# Nanobody mutations against the toxin MazF

Target, toxin MazF from Yersiniaceae: MIEYVPDAGDVVWLRTANGHQVVLVISAQAYNRRVGRMLCCPVTVDLKGYPFEVPLGGDPASAALADQLTSLDWRPRDAQLRGRAEPPALNAVRKLAHVLIG

Starting nanobody binder, numbered sequentially along the chain: QVQLQESGGGLVQAGGSLRLSCAVSGSTFNIRAYDWYRQAPGKQRELVASLGRTGTTYYADSVKGRFTITRDNAKNTVYLQMNSLKPEDTAVYYCHAVAADPRSLVLSLNYWGQGTQVTVSS

In silico complex, binder last:
Amino acid sequence: MIEYVPDAGDVVWLRTANGHQVVLVISAQAYNRRVGRMLCCPVTVDLKGYPFEVPLGGDPASAALADQLTSLDWRPRDAQLRGRAEPPALNAVRKLAHVLIG
Amino acid sequence: QVQLQESGGGLVQAGGSLRLSCAVSGSTFNIRAYDWYRQAPGKQRELVASLGRTGTTYYADSVKGRFTITRDNAKNTVYLQMNSLKPEDTAVYYCHAVAADPRSLVLSLNYWGQGTQVTVSS
């Protein structure tokens, strides 16, 4: 039996205290598996034209919030694969995050 | 479509127990989690317990150790076992299911039961 392990580019559904949220996974699968955490940013349909919104598509349109990078324990949050970002979108999130971090 | 029907609510003395049932019907293949919410008079509805697709559970701090969410797949029924009930547990309890919306990366389909009243007297 093989456990799902989040990988970079995965759009993942997570349980929160107030329900559920969706995130884009940034960190590599090997790190996520070994450490039990993942670097990710939220995905939203509440689009405001904010410069760090990276479009992911869908109906309604969705975007990753590249400036809200965080680290989460994904196993206790019942991580479930929802979809995958196209490579250009993942790359755009990485570039924006890099600009902010240096 | 998913339909949810709660039962098992009622009046119980403080310290007592109740088991709520939620009969699930319809197409369940996209369901990601089953939840119990509650709403006390004059308050906002709050998440009480969640049972995820992989079997992972969540409980609000106010009920942890006293409430247990389970599912019987053969009966298509979700349960909330409530022990050591307190007057502050008095509320309408709602069964909820969240499913993937196949068109959206973010949005979910939400299914609610009608609610069942739980009243805990001193």
């Amino acid at each position: 039996m093989i456990e799902y392990v989040p990988d970079a580019g995965d759009v993942v559904w997570l349980r929160t205290a107030n329900g559920h949220q969706v995130v884009l996974v940034i960190s590599a699968q090997a790190y996520n598996r070994r450490v039990g955490r993942m670097l990710c940013c939220p995905v939203t349909v509440d689009l405001k034209g904010y410069p760090f919104e990276v479009p992911l598509g869908g109906d309604p349109a969705s975007a990753a919030l590249a400036d809200q990078l965080t680290s989460l324990d994904w196993r206790p949050r019942d991580a479930q694969l929802r979809g995958r970002a196209e490579p250009p979108a993942l790359n755009a999130v990485r570039k924006l995050a890099h600009v902010l971090i240096g | 479509q998913v339909q949810l029907q709660e039962s098992g609510g009622g009046l119980v003395q403080a310290g007592g127990s109740l088991r709520l049932s939620c009969a699930v019907s319809g197409s369940t293949f996209n369901i990601r989690a089953y939840d119990w919410y509650r709403q006390a008079p004059g308050k906002q509805r709050e998440l009480v317990a969640s049972l995820g697709r992989t079997g992972t559970t969540y409980y609000a701090d106010s009920v942890k150790g006293r409430f247990t969410i389970t599912r019987d797949n053969a009966k298509n029924t979700v349960y909330l076992q409530m022990n050591s009930l307190k007057p502050e547990d008095t509320a309408v309890y709602y069964c909820h299911a969240v499913a993937a919306d196949p068109r959206s990366l973010v949005l979910s389909l939400n299914y609610w039961g009608q609610g069942t009243q739980v009243t805990v007297s001193s």

All structures and binding outcomes here are computed predictions, not measurements.

## Trial 1: V106→Y

Q: What happens when V106, in the binder's CDR3, becomes tyrosine?

A: The mutation is predicted to destabilize the complex, so the starting design remains the incumbent, the best so far. Valine packs against target V43 and V45, whereas the variant has no reliable pose. This hydrophobic patch may be too cramped for a large ring.

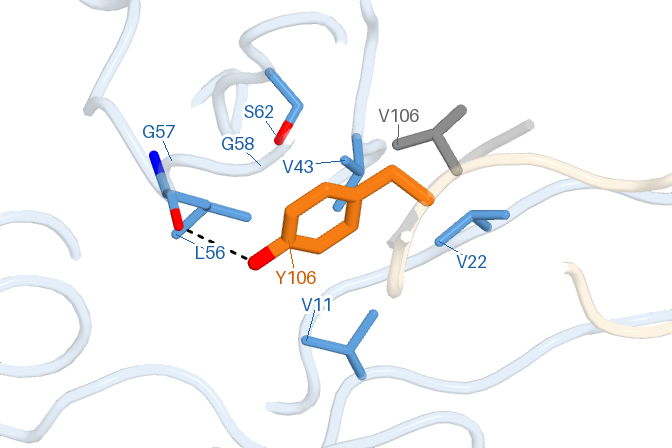
V106→Y near target V22 and V43, with the old side chain gray, the new one orange and target residues blue. Dashes in these pictures mark polar contacts in a single prediction; only those that persist from model to model count as bonds in the text.

## Trial 2: R32→F, S50→Q, L107→W

Q: How does changing a residue in each CDR turn out?

A: The set is predicted to destabilize the complex and is dropped. In the incumbent, R32 lies against target W13 and hydrogen-bonds to Q80, S50 touches target R15, and L107 rests on target V45 and P60. The variant cannot be placed confidently, leaving the cause open.

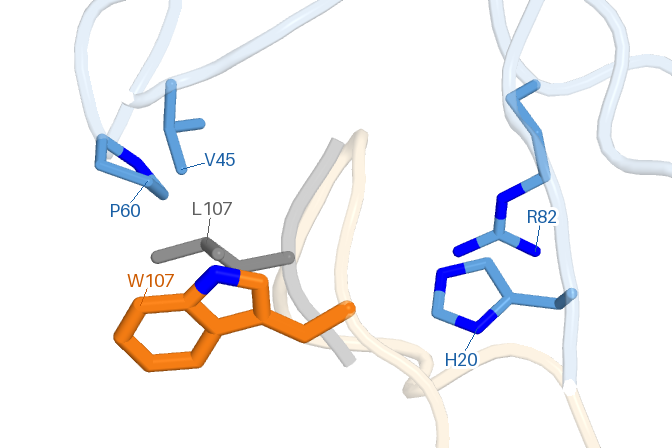
L107→W with target H20, V45, P60 and R82.

## Trial 3: S104→Q

Q: What does a longer polar side chain do at this CDR3 position?

A: Glutamine is predicted to destabilize the complex and is not kept. S104 makes a backbone hydrogen bond to target R82. Glutamine could do the same in principle, so serine's small size may matter, but there is no dependable pose to check.

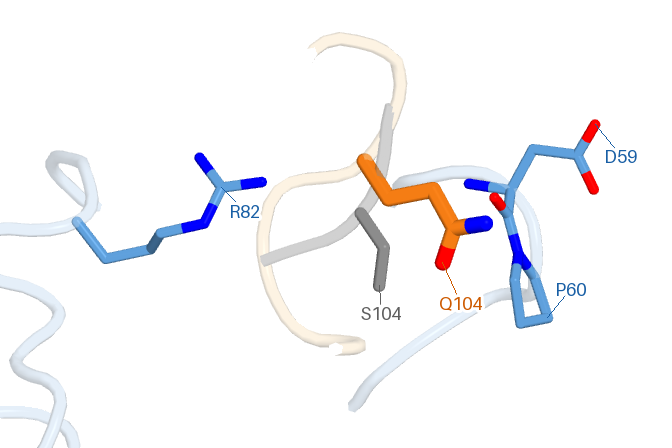
S104→Q with target D59, P60 and R82.

## Trial 4: R32→F, Y58→L, L105→S

Q: How does phenylalanine in CDR1 fare alongside smaller residues in CDR2 and CDR3?

A: Predicted to destabilize the complex, the combination is discarded. Phenylalanine cannot make R32's side-chain hydrogen bond. Binder Y58 packs on target R15 and A17, and L105 on target L56, so shrinking them might cost packing. The new pose is too uncertain to tell.

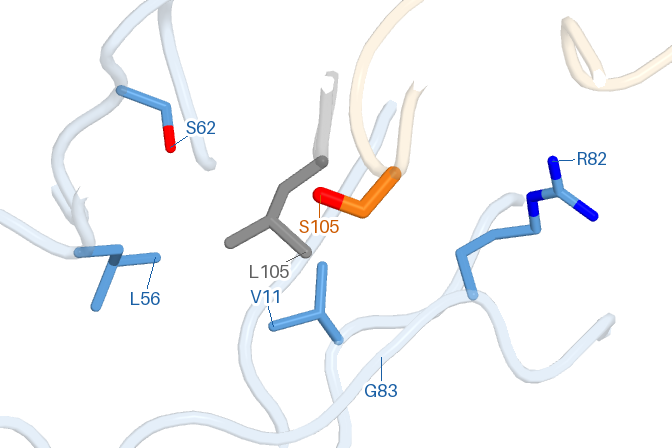
L105→S with target V11, L56 and R82.

## Trial 5: S50→T, G52→Y, V106→Y

Q: What follows when two CDR2 mutations join tyrosine at 106?

A: The incumbent stays, as these are predicted to destabilize the complex. Binder S50 meets target R15, and G52 only grazes target D78. No trustworthy pose emerges, as with V106→Y alone, so little can be learned about the CDR2 mutations.

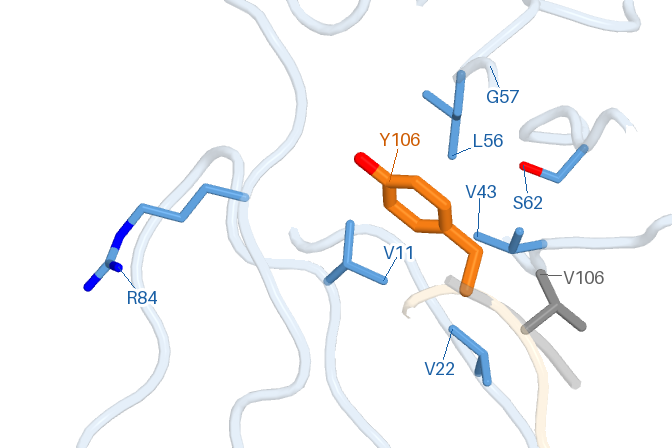
V106→Y with target V11, V22 and V43.

## Trial 6: G52→K, D101→E, L107→W

Q: What is the effect of enlarging one CDR2 residue and two in CDR3?

A: This too is predicted to destabilize the complex and is set aside. Lysine at 52 could in principle pair with target D78. Binder D101 and L107 both make backbone hydrogen bonds to target R82, which extra bulk might disturb, but the variant's placement is unresolved.

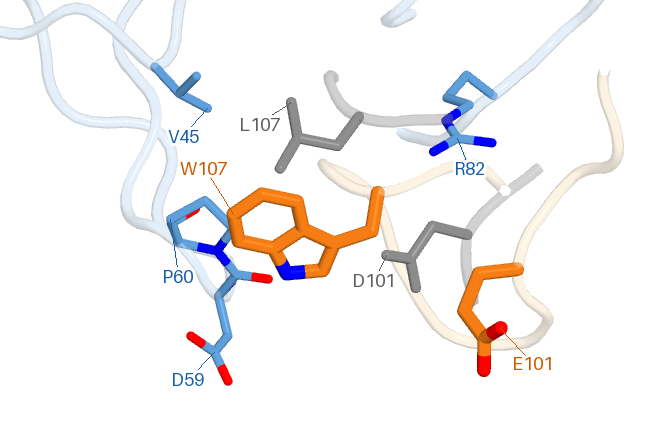
L107→W and D101→E, laid onto the earlier design's pose, with target V45, P60 and R82.

## Trial 7: G52→N, T57→V, Y58→S

Q: How do three mutations within CDR2 compare with the incumbent?

A: They are predicted to destabilize the complex and go no further. Binder G52 and T57 merely brush target D78 and R15, respectively, while serine removes the Y58 ring that lies on target R15 and A17. Without a credible pose, no single mutation can be blamed.

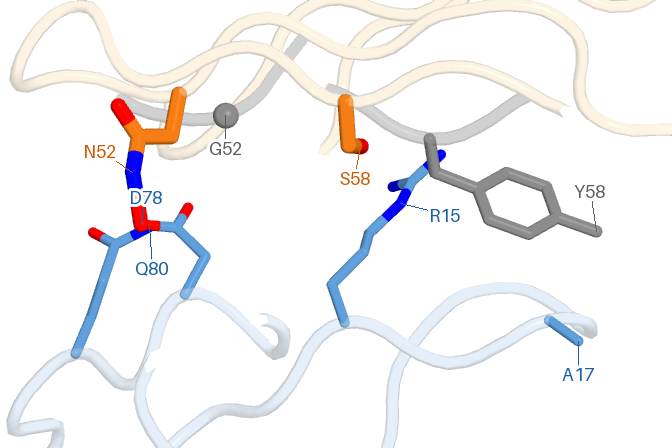
G52→N and Y58→S with target R15, A17 and D78.

## Trial 8: S108→V

Q: What comes of replacing this CDR3 serine with valine?

A: Valine is predicted to stabilize the complex greatly, and the variant becomes the incumbent. Either residue makes only glancing contact with target W13, so local contacts do not explain the gain. Elsewhere, binder R32 gains a hydrogen bond to the target's L81 backbone, T56 hydrogen-bonds to target D78, and Y58 leaves target R15 and A17. Perhaps β-branched valine favors a loop shape that seats the binder better.

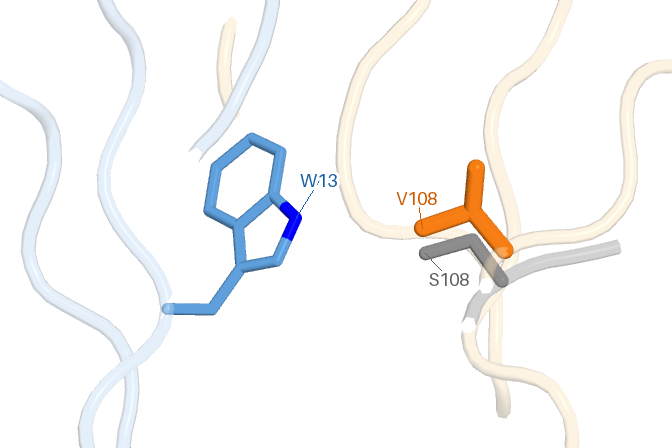
S108→V with target W13.

## Trial 9: R32→L, Y58→N, L105→I

Q: What do different substitutions at 32, 58 and 105 do?

A: Together they are predicted to stabilize the complex, and all are carried forward. L32 gives up arginine's side-chain hydrogen bonds but keeps the packing on target W13 and Q80, without putting a positive charge near target R82. Where Y58 had no lasting contact, N58 packs on target R15 and hydrogen-bonds to the P76 backbone. I105 stays on target V11, trading L56 for R82 and G83. Any of these could contribute.

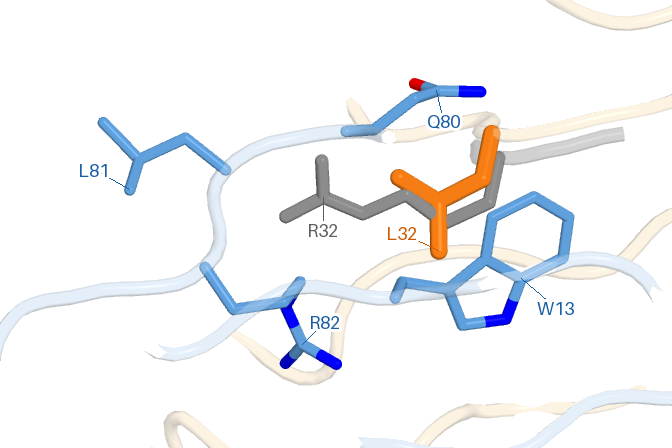
R32→L with target W13, Q80, L81 and R82.

## Trial 10: D101→M

Q: How does methionine fare in place of this CDR3 aspartate?

A: It is predicted to destabilize the complex severely and is rejected. D101's backbone hydrogen bond to target R82 gives way to a faint touch. Binder A100 also loses its packing on target R82, and N58 on target R15. A long hydrophobic side chain may unsettle a loop that prefers a short polar one.

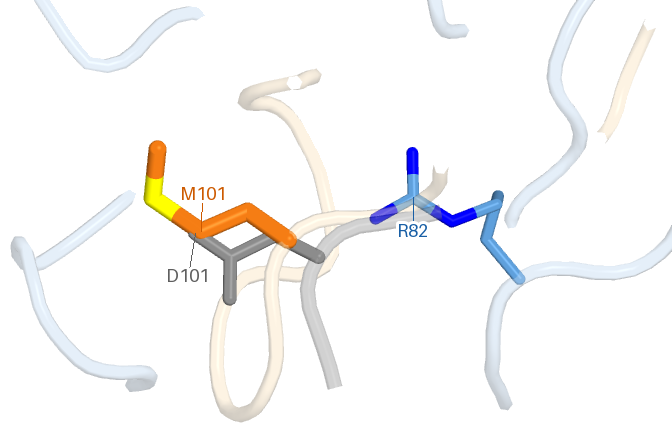
D101→M with target R82.

## Trial 11: T56→S

Q: What does removing a methyl group from this CDR2 threonine do?

A: The incumbent holds, since serine is predicted to destabilize the complex. T56 packs on target P76 and D78; S56 hydrogen-bonds to D78 but loses P76. Binder R53 and T54 gain backbone hydrogen bonds to target D78, while N58 loses target R15 and P76. Nonpolar contact with the proline seems worth more than the added hydrogen bonds.

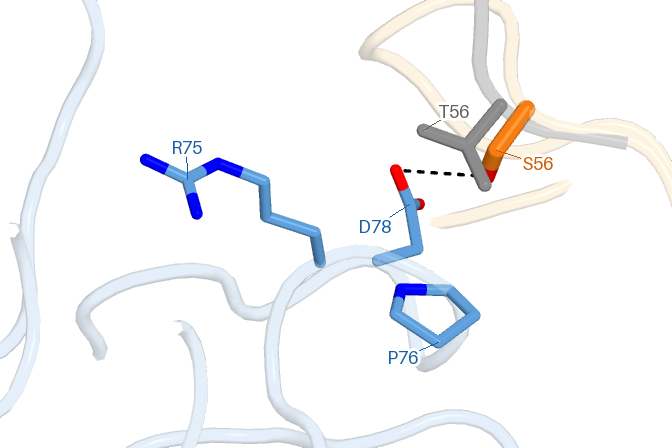
T56→S with target R75, P76 and D78.

## Trial 12: N58→Y, I105→L, V108→E

Q: What if two starting residues return and 108 becomes acidic?

A: The trio is predicted to destabilize the complex and is not adopted. Y58 touches target A17 in place of asparagine's R15 and P76, and L105 swings from target R82 and G83 back to L56. V108 by now packs on target H20; glutamate keeps that contact and hydrogen-bonds to target W13 and H20. Burying its charge could be costly, but so could either reversion.

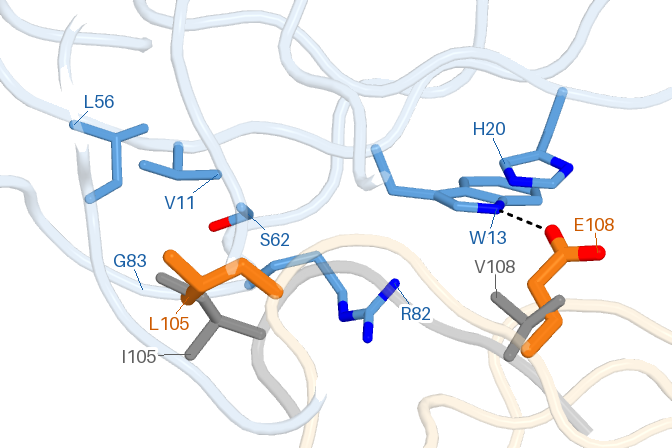
I105→L and V108→E with target V11, W13, H20 and L56.

## Trial 13: N58→D, A100→V, V106→I

Q: How does an aspartate in CDR2 fare with two slightly larger CDR3 residues?

A: A large destabilization of the complex is predicted, so the incumbent stands. Aspartate lacks the amide that presumably lets N58 donate a hydrogen bond to the target's P76 backbone. Added bulk might also crowd A100 against target R82, or V106 against target V43 and V45. No convincing pose is available to distinguish these possibilities.

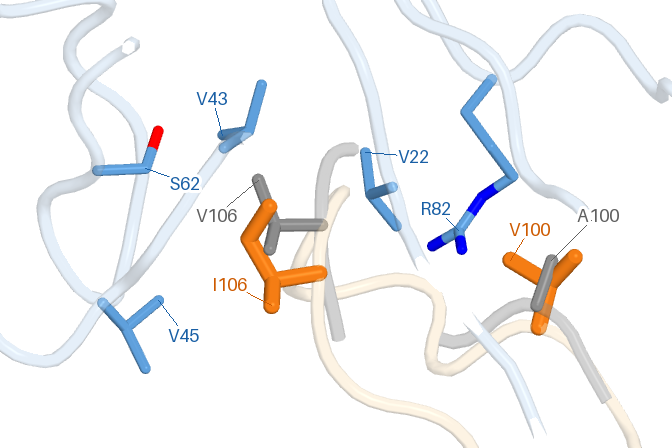
V106→I and A100→V with target V43, V45 and R82.

## Trial 14: T56→V, A100→E, D101→N

Q: What happens when CDR2 loses a hydroxyl and CDR3's acid moves one position?

A: These mutations are predicted to stabilize the complex, giving a new incumbent. V56 keeps threonine's packing on target P76 and D78. E100 packs on target R82 as alanine did, now with a complementary charge, though no salt bridge appears. Binder A33, L47 and T54 gain packing on target W13, A17 and Q80, respectively. N101 loses the backbone hydrogen bond to target R82, so that bond looks dispensable. No mutation's share is isolated.

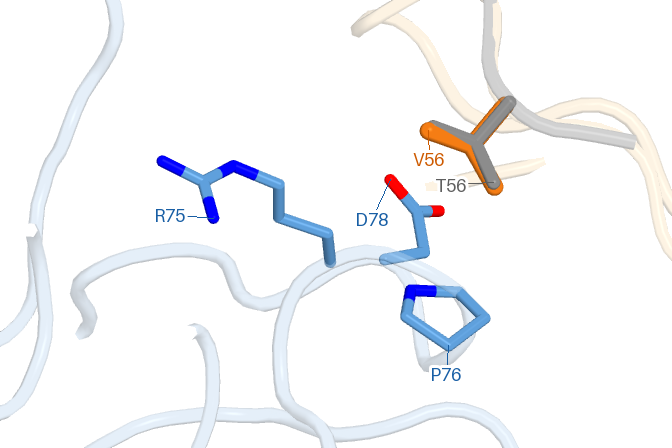
T56→V with target R75, P76 and D78.

## Trial 15: R53→L, I105→E, L107→D

Q: What results from leucine in CDR2 and two more acids in CDR3?

A: They are predicted to destabilize the complex sharply and are abandoned. Leucine cannot reproduce R53's hydrogen bond to target Q80. The acids replace side chains resting on nonpolar surface: I105 on target V11, and L107 on target V45 and P60. That mismatch is a plausible cause, though the pose is unreliable.

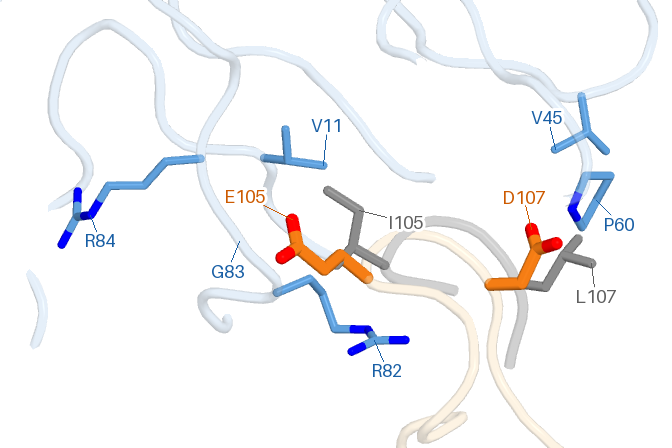
I105→E and L107→D, laid onto the earlier design's pose, with target V11, V45, P60 and R82.

## Trial 16: R53→F, V98→A, N101→L

Q: How do nonpolar substitutions at one CDR2 and two CDR3 positions perform?

A: The complex is predicted to be much destabilized, and the incumbent is retained. Phenylalanine removes the group R53 uses to bond to target Q80, alanine shortens V98 where it meets target W13, and leucine puts a hydrophobic residue near target R82, as methionine did. With no firm pose, each remains a suspect.

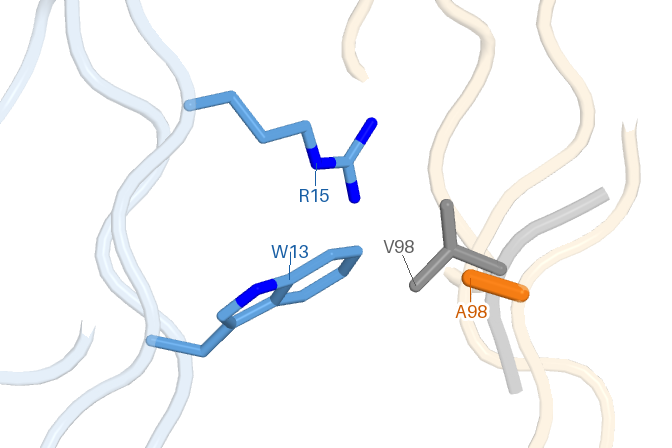
V98→A with target W13 and R15.

## Trial 17: A33→R

Q: What does arginine do in place of this CDR1 alanine?

A: It is predicted to destabilize the complex strongly and is left out. Like alanine, R33 packs on target W13. It also hydrogen-bonds to the target's G19 backbone, but presses its positive charge against target R15, which loses its salt bridge with binder D35 and its packing with framework L47. Repulsion and these losses probably outweigh new backbone hydrogen bonds in CDR3.

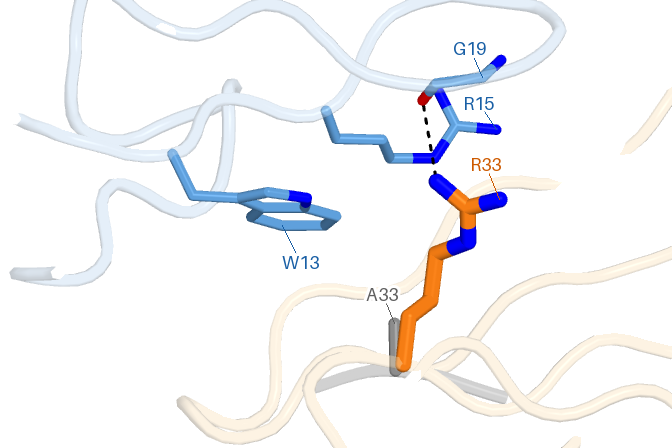
A33→R with target W13, R15 and G19.

## The resulting design

The best design is the incumbent from trial 14, carrying R32→L, T56→V, Y58→N, A100→E, D101→N, L105→I and S108→V. Its interface is confidently modelled, and it is predicted to form a far more stable complex than the starting design.

Final sequence: QVQLQESGGGLVQAGGSLRLSCAVSGSTFNILAYDWYRQAPGKQRELVASLGRTGVTNYADSVKGRFTITRDNAKNTVYLQMNSLKPEDTAVYYCHAVAENPRSIVLVLNYWGQGTQVTVSS

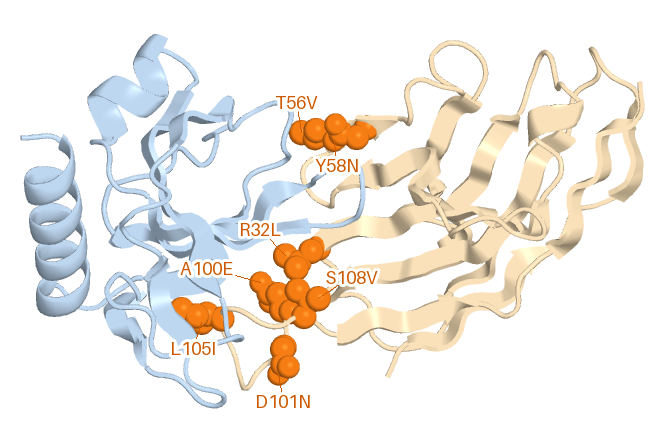
The whole final complex, with the target pale blue, the binder pale orange and side chains that differ from the start as orange spheres.

## What MazF wants from a binder

The predictions favor compact hydrophobic side chains along CDR3: I105 on target V11, V106 on target V43 and V45, L107 on target V45 and P60, and V108 on target H20. That last valine is the only gain traced to a single mutation. Binder L32, A33 and V98 cover target W13.

Around the target's arginines, the predictions favor neutral or acidic partners. Binder D35 pairs with target R15, while E100 packs on target R82 and S104 and L107 make backbone hydrogen bonds to it. In CDR2, R53 hydrogen-bonds to target Q80, T54 to D78 and N58 to the P76 backbone, with valine or threonine at 56 packing on that proline.

Single mutations argue against tyrosine at 106, glutamine at 104, methionine at 101, serine at 56 and arginine at 33. Combined mutations caution, less firmly, against replacing G52 or R53 and against acids at 105, 107 and 108. Extra hydrogen bonds alone do not ensure a better predicted complex.